A minibinder against a Hyphomicrobiales cofactor biosynthesis domain protein

The starting design is an 81-residue minibinder that lays an extended loop along a strand of its target, a dinitrogenase iron-molybdenum cofactor biosynthesis domain-containing protein from Hyphomicrobiales. None of these binders has been made or assayed, so every structure and outcome is a prediction.

Target sequence: MTGRIDVARVAIGTHSGVRVSEHFGQATRFEIWEVRSEGSRLVETRVNRPACGSGDDRADEIMDASVAAVADCRAVVVARIGECALTRLGKLGILAFETDDTVDDTVRQLAGYAGLFERENT

Starting binder: SPEVIEELRRMIDFMRMPRIRYRWYGRGSPLLRALMRLVVEVKRERGEISEEEIRRWEAMSDEELERELMRIAEELIRRAQ

The predicted pose of the binder on its target:
């Protein structure tokens, strides 16, 4: 019997809470959802506020903070994500998705495939 | 077997979600590897597996491999109906 995750955490980058809208490398806010076929719920909102600093150094700090903010999640969903972030998330085994849809529709669609989120043990 | 075909169907439906795009950078995405395993399993059941074909797939970029495996998966599913 495979160990299926009863609760799958998905981090959703959303500024408004209505639509998925953040660029991962610039995201300031993630909603953490438990996504399940029988129903999903918002568990937590994480604010991604890097320390005050110069503009050039802030991109790396925001990237590090964004990765840390979703590191306990099975997947992250944002409006846009670049190669650097994908590389880092991939090394951690975190799936990445892009969408411009609403948060609610995104969660509902992913819940239809919750079984495919089970950890692939290599 | 009908179970493997159904699992294959679910996998390609997941990879085709119209408003949500899976993103991966580099070679050997986890979802693409899972798709390949399912395709290989169906072809092995039918005696159609070839080591040369698998080696050819392993040399492809992820974009090329996804296109090829999706095409093959659709054909395998169609033949099972």
């Amino acid at each position: 019997m495979t160990g299926r995750i009863d609760v799958a955490r998905v981090a959703i980058g959303t500024h408004s809470g209505v639509r998925v809208s953040e660029h991962f490398g610039q995201a300031t806010r993630f909603e953490i959802w438990e996504v399940r076929s029988e129903g999903s719920r918002l568990v937590e909102t994480r604010v991604n506020r890097p320390a005050c600093g110069s503009g050039d150094d802030r991109a790396d700090e925001i990237m590090d903070a964004s990765v840390a903010a979703v590191a306990d999640c099975r997947a992250v969903v944002v409006a846009r994500i670049g190669e650097c972030a994908l590389t880092r998330l991939g090394k951690l085994g975190i799936l990445a998705f892009e969408t411009d849809d609403t948060v609610d529709d995104t969660v509902r669609q992913l819940a239809g495939y919750a079984g495919l989120f089970e950890r692939e043990n290599t | 077997s009908p179970e493997v075909i159904e699992e294959l169907r679910r996998m390609i439906d997941f990879m085709r979600m119209p408003r949500i795009r899976y993103r991966w950078y580099g070679r050997g995405s986890p979802l693409l590897r899972a798709l390949m395993r399912l395709v290989v399993e169906v072809k092995r059941e039918r005696g159609e597996i070839s080591e040369e074909e698998i080696r050819r797939w392993e040399a492809m970029s992820d974009e090329e491999l996804e296109r090829e495996l999706m095409r093959i998966a659709e054909e395998l599913i169609r033949r099972a109906q």

The binder's Arg19, Arg21 and Arg23 form backbone hydrogen bonds with the target strand at Thr99, Glu98 and Ala96. Its Phe14, Met17 and Ile20 cover a largely nonpolar target patch that includes Phe97, Leu110 and Tyr113. Each round changes binder residues in the reference, the best design so far.

1. What does Arg23Met + Tyr25His do to the loop? Arg23 lies against target Ile81 and Leu86, hydrogen-bonds to the Ile81 and Ala96 backbones and forms a salt bridge with Glu98; Tyr25 rests on target Glu83 and Leu86. The pair is predicted to weaken binding. No reliable placement emerges, possibly because methionine cannot supply arginine's polar side-chain contacts.

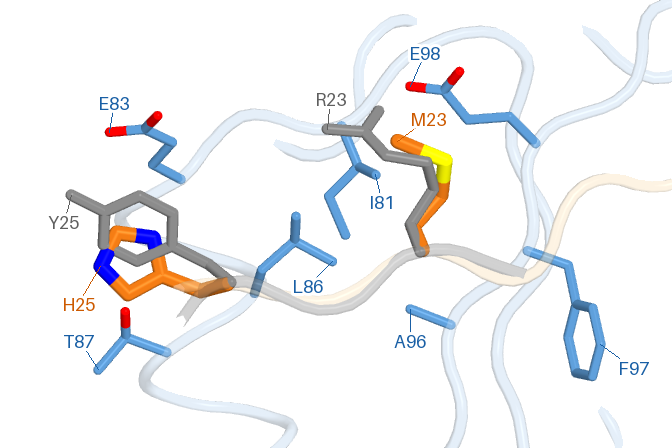
Arg23Met + Tyr25His near target Ile81, Glu83, Leu86 and Glu98, with old side chains gray, new ones orange and target residues blue. Throughout, dashed lines are the polar contacts of just the one model drawn; a bond that most other predictions lack is treated as absent in the text.

2. How does Ile20Lys + Trp24Tyr fare? In the loop, Ile20 nestles among target Phe97, Thr106, Gln109 and Leu110, while Trp24 meets target Gly90. The modelled interaction gets much weaker, and the binder's position becomes uncertain. Putting a charge into the mostly nonpolar site of Ile20 is a likely cost.

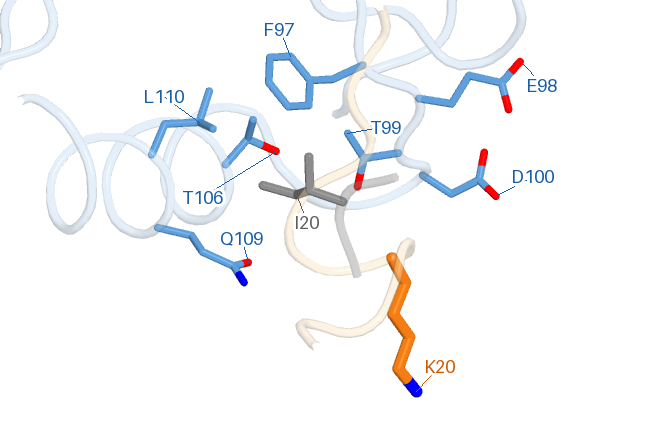
Ile20Lys, overlaid on the reference's pose, near target Phe97, Thr106, Gln109 and Leu110.

3. What follows from Asp13Ile + Arg23Glu + Tyr25Lys? Asp13, in the first helix, grazes target Tyr113; Arg23 pairs with target Glu98, and Tyr25 touches target Glu83 and Leu86. These changes are expected to reduce affinity greatly. There is no dependable pose to inspect, but the new glutamate may repel target Glu98.

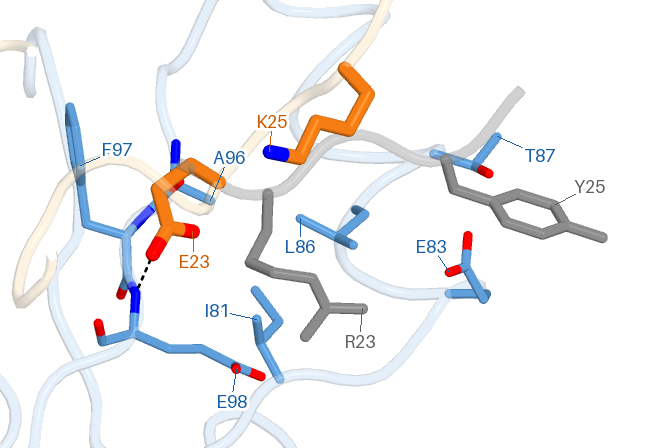
Arg23Glu + Tyr25Lys beside target Glu83, Leu86 and Glu98.

4. What happens with Phe14Leu + Met17Asn + Tyr25Ala? Phe14, in the first helix, contacts target Phe97, Tyr113, Leu116 and Phe117. In the loop, Met17 meets target Gln109, Leu110 and Tyr113, and Tyr25 meets target Glu83 and Leu86. This variant is predicted to bind more tightly and becomes the reference. Leu14 keeps all its partners except Phe117, Asn17 hydrogen-bonds to Gln109 and Tyr113, and Ala25 still reaches Glu83 and Leu86. The new hydrogen bonds may outweigh the lost bulk, though no change is tested alone.

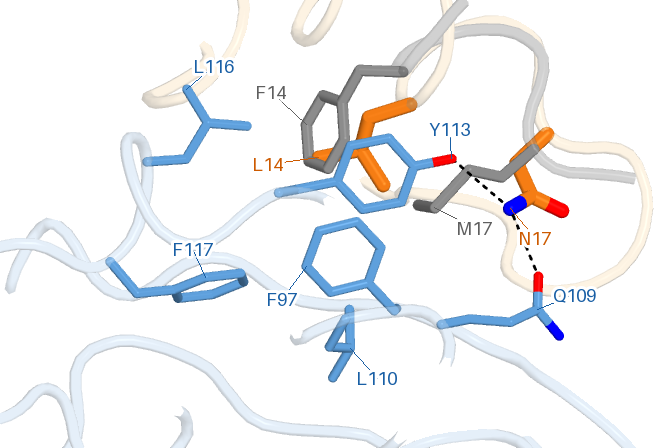
Phe14Leu + Met17Asn among target Phe97, Gln109, Tyr113 and Leu116.

5. Where does Leu14Met + Asn17Val lead? Leu14 sits against target Phe97, Tyr113 and Leu116, and Asn17 bonds to target Gln109 and Tyr113. Predicted binding weakens sharply, leaving no trustworthy pose. Valine's side chain cannot form hydrogen bonds, which probably contributes.

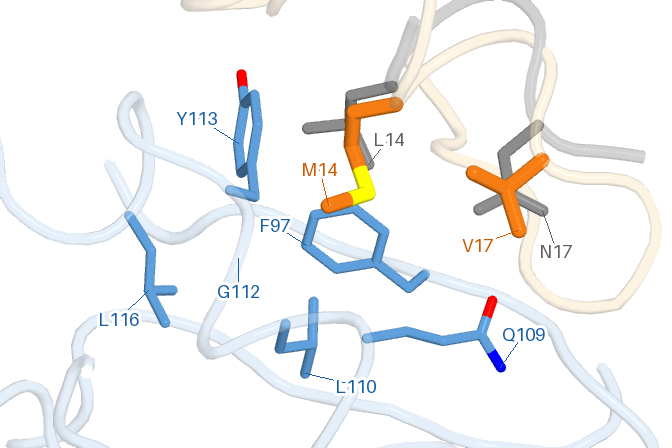
Leu14Met + Asn17Val near target Phe97, Gln109 and Tyr113.

6. What is the effect of Met11Phe + Arg21His + Pro30Gln? Met11, in the first helix, leans on target Leu116; Arg21 pairs backbones with target Glu98; Pro30, in the second helix, meets target Gly93. The set is predicted to diminish binding. His21 keeps the backbone bond, but Phe11 and Gln30 make only glancing contacts, suggesting a looser fit at both helices.

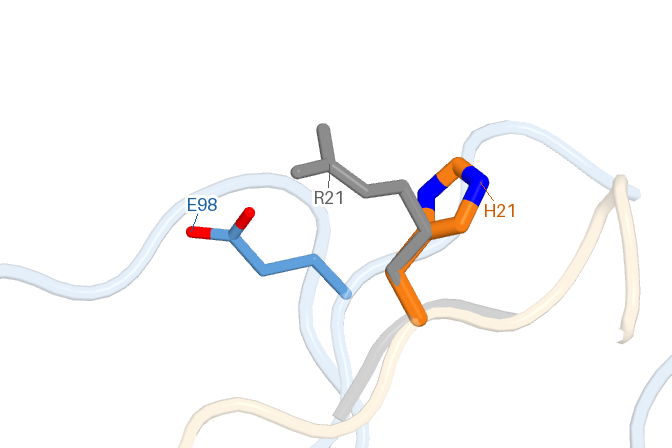
Arg21His beside target Glu98.

7. How does Asp13Ile + Arg33Ser compare? Asp13 brushes target Tyr113, and Arg33, in the second helix, just reaches target Gly90. The modelled interaction gets weaker. Ile13 now rests against Tyr113, Ser33 has no lasting partner, and binder Tyr22 and Pro30 gain contact with target Leu95. These contacts do not explain the loss.

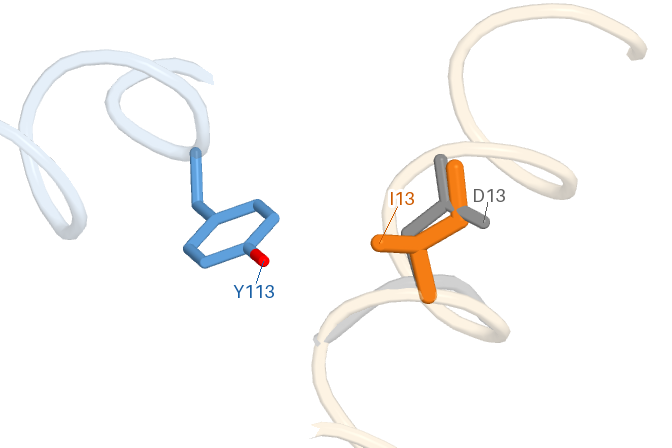
Asp13Ile beside target Tyr113.

8. What comes of Arg10Tyr + Arg23Phe? Arg10, in the first helix, skims target Gly112 and Tyr113, while Arg23 links target Ile81, Leu86, Ala96 and Glu98. The variant is predicted to bind far more weakly and cannot be placed with confidence. A rigid, uncharged ring is probably a poor substitute for Arg23's salt bridge and side-chain hydrogen bonding.

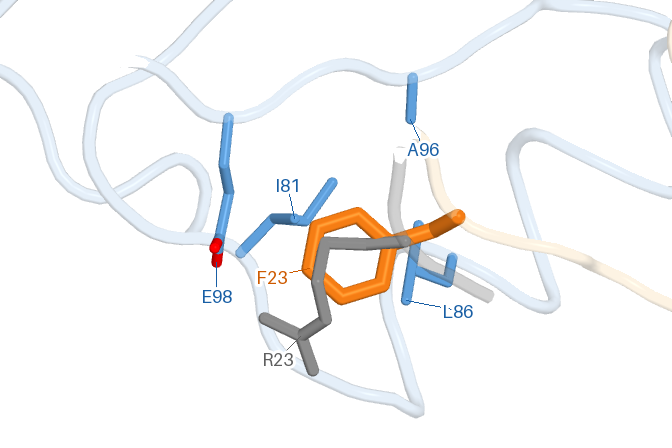
Arg23Phe among target Ile81, Leu86, Ala96 and Glu98.

9. What does Glu7Lys + Arg21Lys do? Glu7, in the first helix, lightly touches target Gly115, and Arg21 bonds to the backbone of target Glu98. Predicted affinity is about the same, so the reference stays. Lys7 forms a salt bridge with target Glu118 without evident benefit. Lys21 retains the backbone bond, which needs no particular side chain.

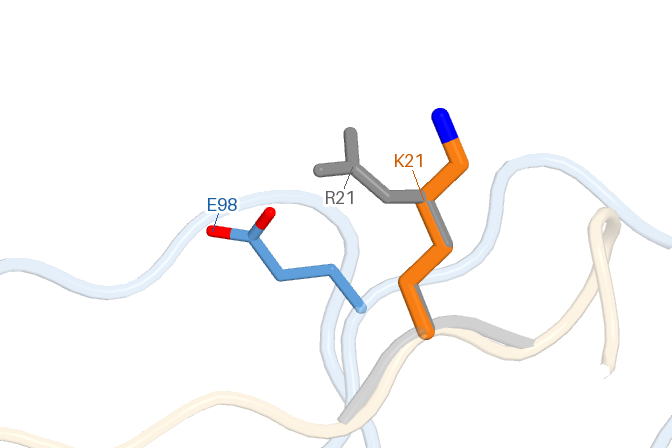
Arg21Lys beside target Glu98.

10. How does the loop respond to Asn17Tyr + Ile20Tyr? Asn17 bonds to target Gln109 and Tyr113, and Ile20 fills the site by target Phe97 and Leu110. The pair is expected to reduce affinity substantially. Tyr17 finds no stable contact, while Tyr20 leaves Phe97 and Leu110 and hydrogen-bonds to target Asp101 and the Asp105 backbone. These bonds apparently cannot repay the lost nonpolar contact and asparagine bonds.

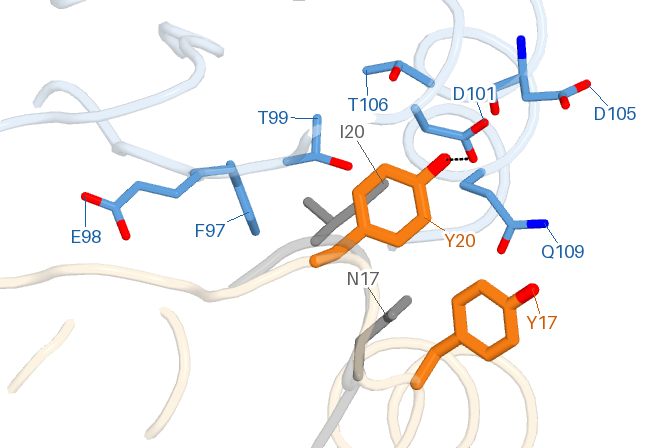
Asn17Tyr + Ile20Tyr near target Phe97, Asp101, Asp105 and Gln109.

11. What about Arg10Val + Arg33His? Arg10 grazes target Gly112 and Tyr113, and Arg33 grazes target Gly90. The modelled interaction is essentially unchanged, and the reference stands. Val10 settles against target Tyr113 and Leu116, His33 has no steady partner, and binder Leu31 loses target Leu95. Gains and losses may cancel.

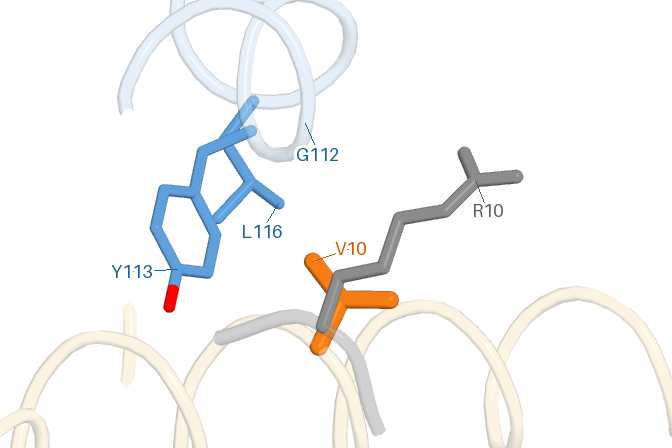
Arg10Val near target Gly112, Tyr113 and Leu116.

12. What results from Leu14Arg + Ile20Leu? Both old residues touch target Phe97, with Leu14 also on target Tyr113 and Leu116, and Ile20 on target Leu110. The changes are predicted to weaken binding severely, and no credible pose remains. A charge in this nonpolar patch is a plausible cause, though leucine's different branching at position 20 may matter too.

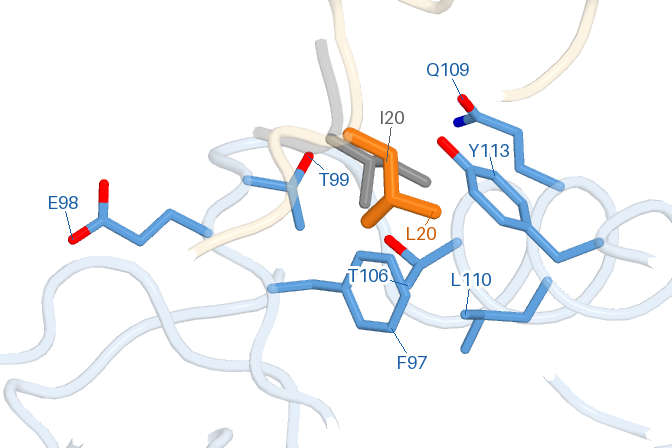
Ile20Leu among target Phe97, Thr106, Gln109 and Leu110.

13. How does Ile20His + Arg33Asn turn out? Ile20 sits among target Phe97, Thr106, Gln109 and Leu110, whereas Arg33 only brushes target Gly90. Expected affinity falls steeply, and the placement is unresolved. Since position 33 tolerates a change in round 11, polar histidine in the isoleucine site is the likelier cause.

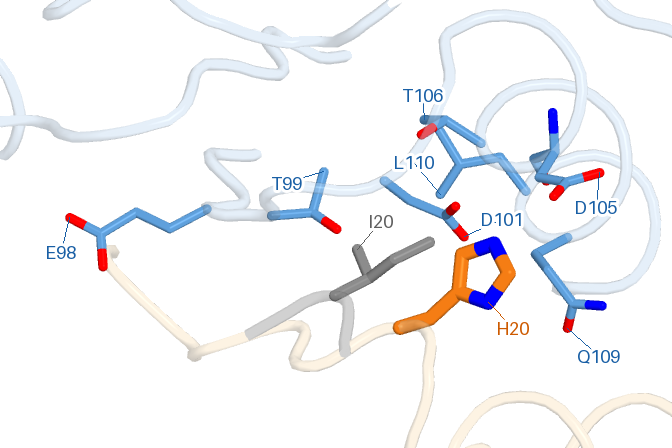
Ile20His near target Thr99, Thr106, Gln109 and Leu110.

14. What follows from Arg10Lys + Ala34Ile? Arg10 skims target Gly112 and Tyr113, and Ala34, in the second helix, has no regular target contact. The pair is expected to enhance affinity and is carried forward. Both new side chains graze target Leu116, which binder Leu14 releases. Binder Asp13 gains a hydrogen bond to target Tyr113, and binder Glu41 a salt bridge to target Arg119, so the benefit may come indirectly from a shift in seating.

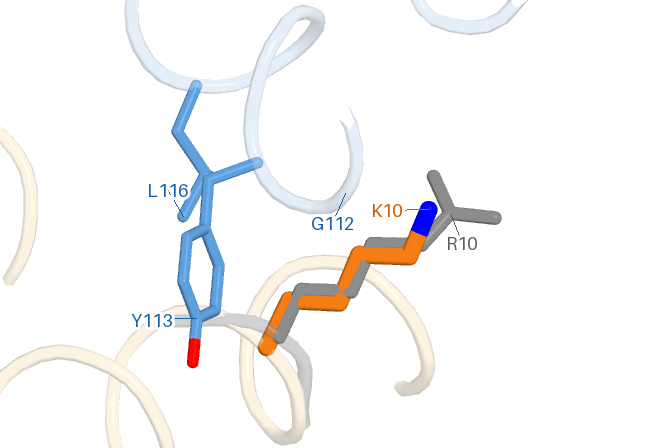
Arg10Lys near target Gly112, Tyr113 and Leu116.

15. Where does Glu7Lys + Leu31Ile lead? Glu7 now forms a salt bridge with target Arg119, and Leu31, in the second helix, rests on target Leu95. The changes are predicted to boost binding, giving a new reference. Lys7 lies against target Leu116, and Ile31 reaches both Leu95 and target Phe97. Binder Leu14 gains target Phe117 and binder Ile34 gains Leu95, though the Arg119 salt bridges go. Fuller nonpolar packing probably outweighs that loss.

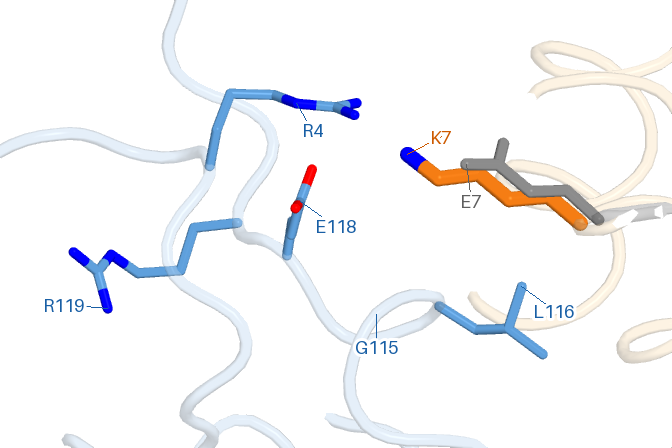
Glu7Lys near target Gly115, Leu116, Glu118 and Arg119.

16. What is the effect of Met11Gln + Asp13Glu? Met11 touches target Leu116, and Asp13 both touches and hydrogen-bonds to target Tyr113. Predicted binding holds about level, and the reference is kept. Both new side chains retain those neighbors, but the hydrogen bond disappears, suggesting that it is dispensable.

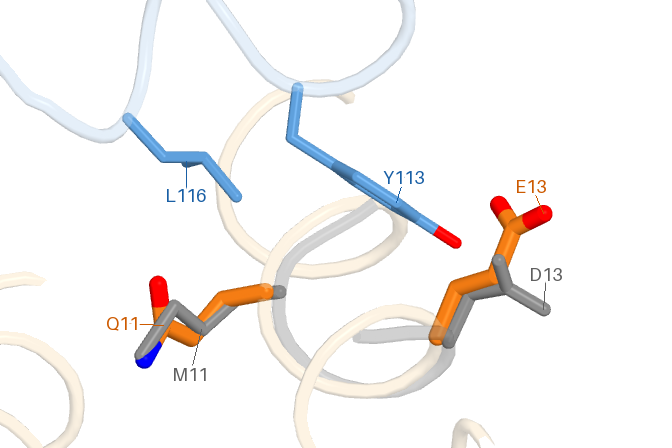
Met11Gln + Asp13Glu beside target Tyr113 and Leu116.

17. How does Arg23Val + Ala25Asn fare? Arg23 bonds to target Ile81, Ala96 and Glu98, and Ala25 meets target Glu83 and Leu86. The variant is predicted to bind more weakly. Val23 keeps close packing and the Ala96 backbone bond but loses the Ile81 hydrogen bond and Glu98 salt bridge. Asn25 adds hydrogen bonds to target Thr87 and the Glu83 backbone, which seem insufficient to compensate.

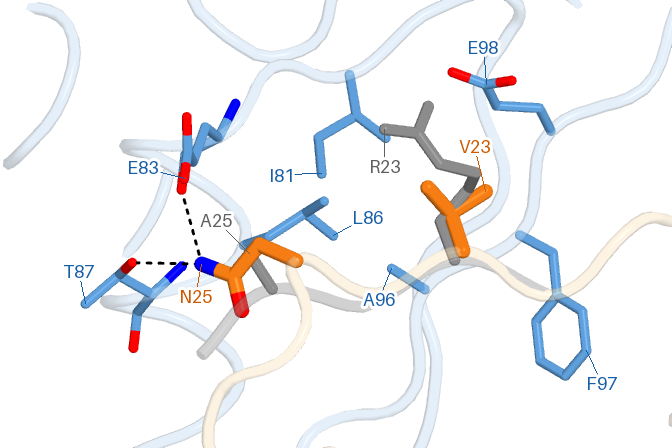
Arg23Val + Ala25Asn near target Ile81, Glu83, Thr87 and Glu98.

18. What happens with Leu14Phe + Ile31Leu, which restores two starting residues? Leu14 contacts target Phe97, Tyr113 and Phe117, and Ile31 contacts target Leu95 and Phe97. The modelled interaction gets far weaker. Phe14 adds target Leu110, but Leu31 only skims the surface, binder Asn17 loses its bond to Tyr113, and binder Ile34 leaves Leu95. The larger ring, the altered branching or both may unsettle neighboring contacts.

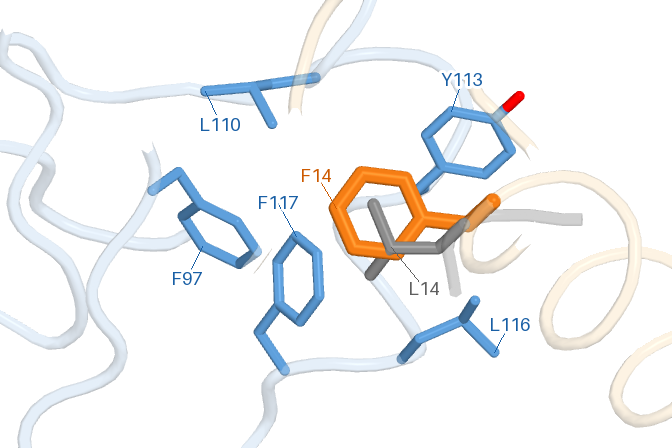
Leu14Phe among target Phe97, Leu110, Tyr113 and Phe117.

19. What comes of Lys7Leu + Leu14Tyr + Trp24Tyr? Lys7 rests on target Leu116, Leu14 on target Phe97, Tyr113 and Phe117, and Trp24 grazes target Leu86. The set is predicted to diminish binding greatly. Leu7 and Tyr24 make only faint contacts, Tyr14 loses Phe97, and binder Asp13 parts from Tyr113. Tyrosine may be too bulky or polar for position 14, although its effect is not isolated.

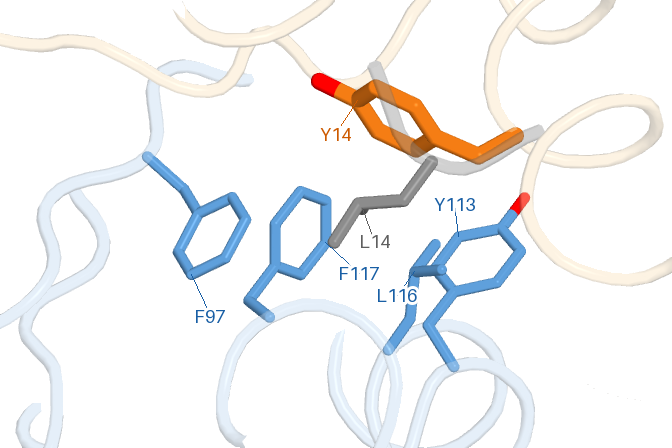
Leu14Tyr near target Phe97, Tyr113, Leu116 and Phe117.

The best design is the reference from round 15, which is predicted to bind far more tightly than the start. It carries Glu7Lys + Arg10Lys + Phe14Leu + Met17Asn + Tyr25Ala + Leu31Ile + Ala34Ile.

Final binder: SPEVIEKLRKMIDLMRNPRIRYRWAGRGSPILRILMRLVVEVKRERGEISEEEIRRWEAMSDEELERELMRIAEELIRRAQ

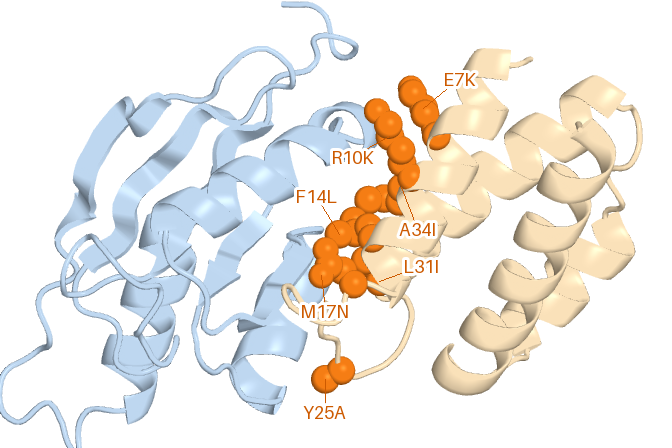
The final complex, with the target pale blue, the binder pale orange and side chains that differ from the start as orange spheres.

The predictions favor a binder whose loop pairs its backbone with the target strand from Ala96 to Thr99. Along that loop they favor nonpolar isoleucine at position 20, against target Phe97 and Leu110, and arginine at 23, reaching target Glu98 and the Ile81 backbone. Asparagine at 17 supplies hydrogen bonds to target Gln109 and Tyr113, and alanine suffices at 25. On the binder's helices they favor aliphatic side chains: leucine at 14 against the target's aromatic cluster, and isoleucine at 31 and 34 over target Leu95.

Because the changes come in groups, these preferences are inferences. Binder positions 7, 10, 11, 13, 21 and 33 each tolerate at least one substitution. The predictions argue against charged or aromatic residues at 14, replacing Ile20 or Arg23, and giving up the hydrogen bonds of Asn17.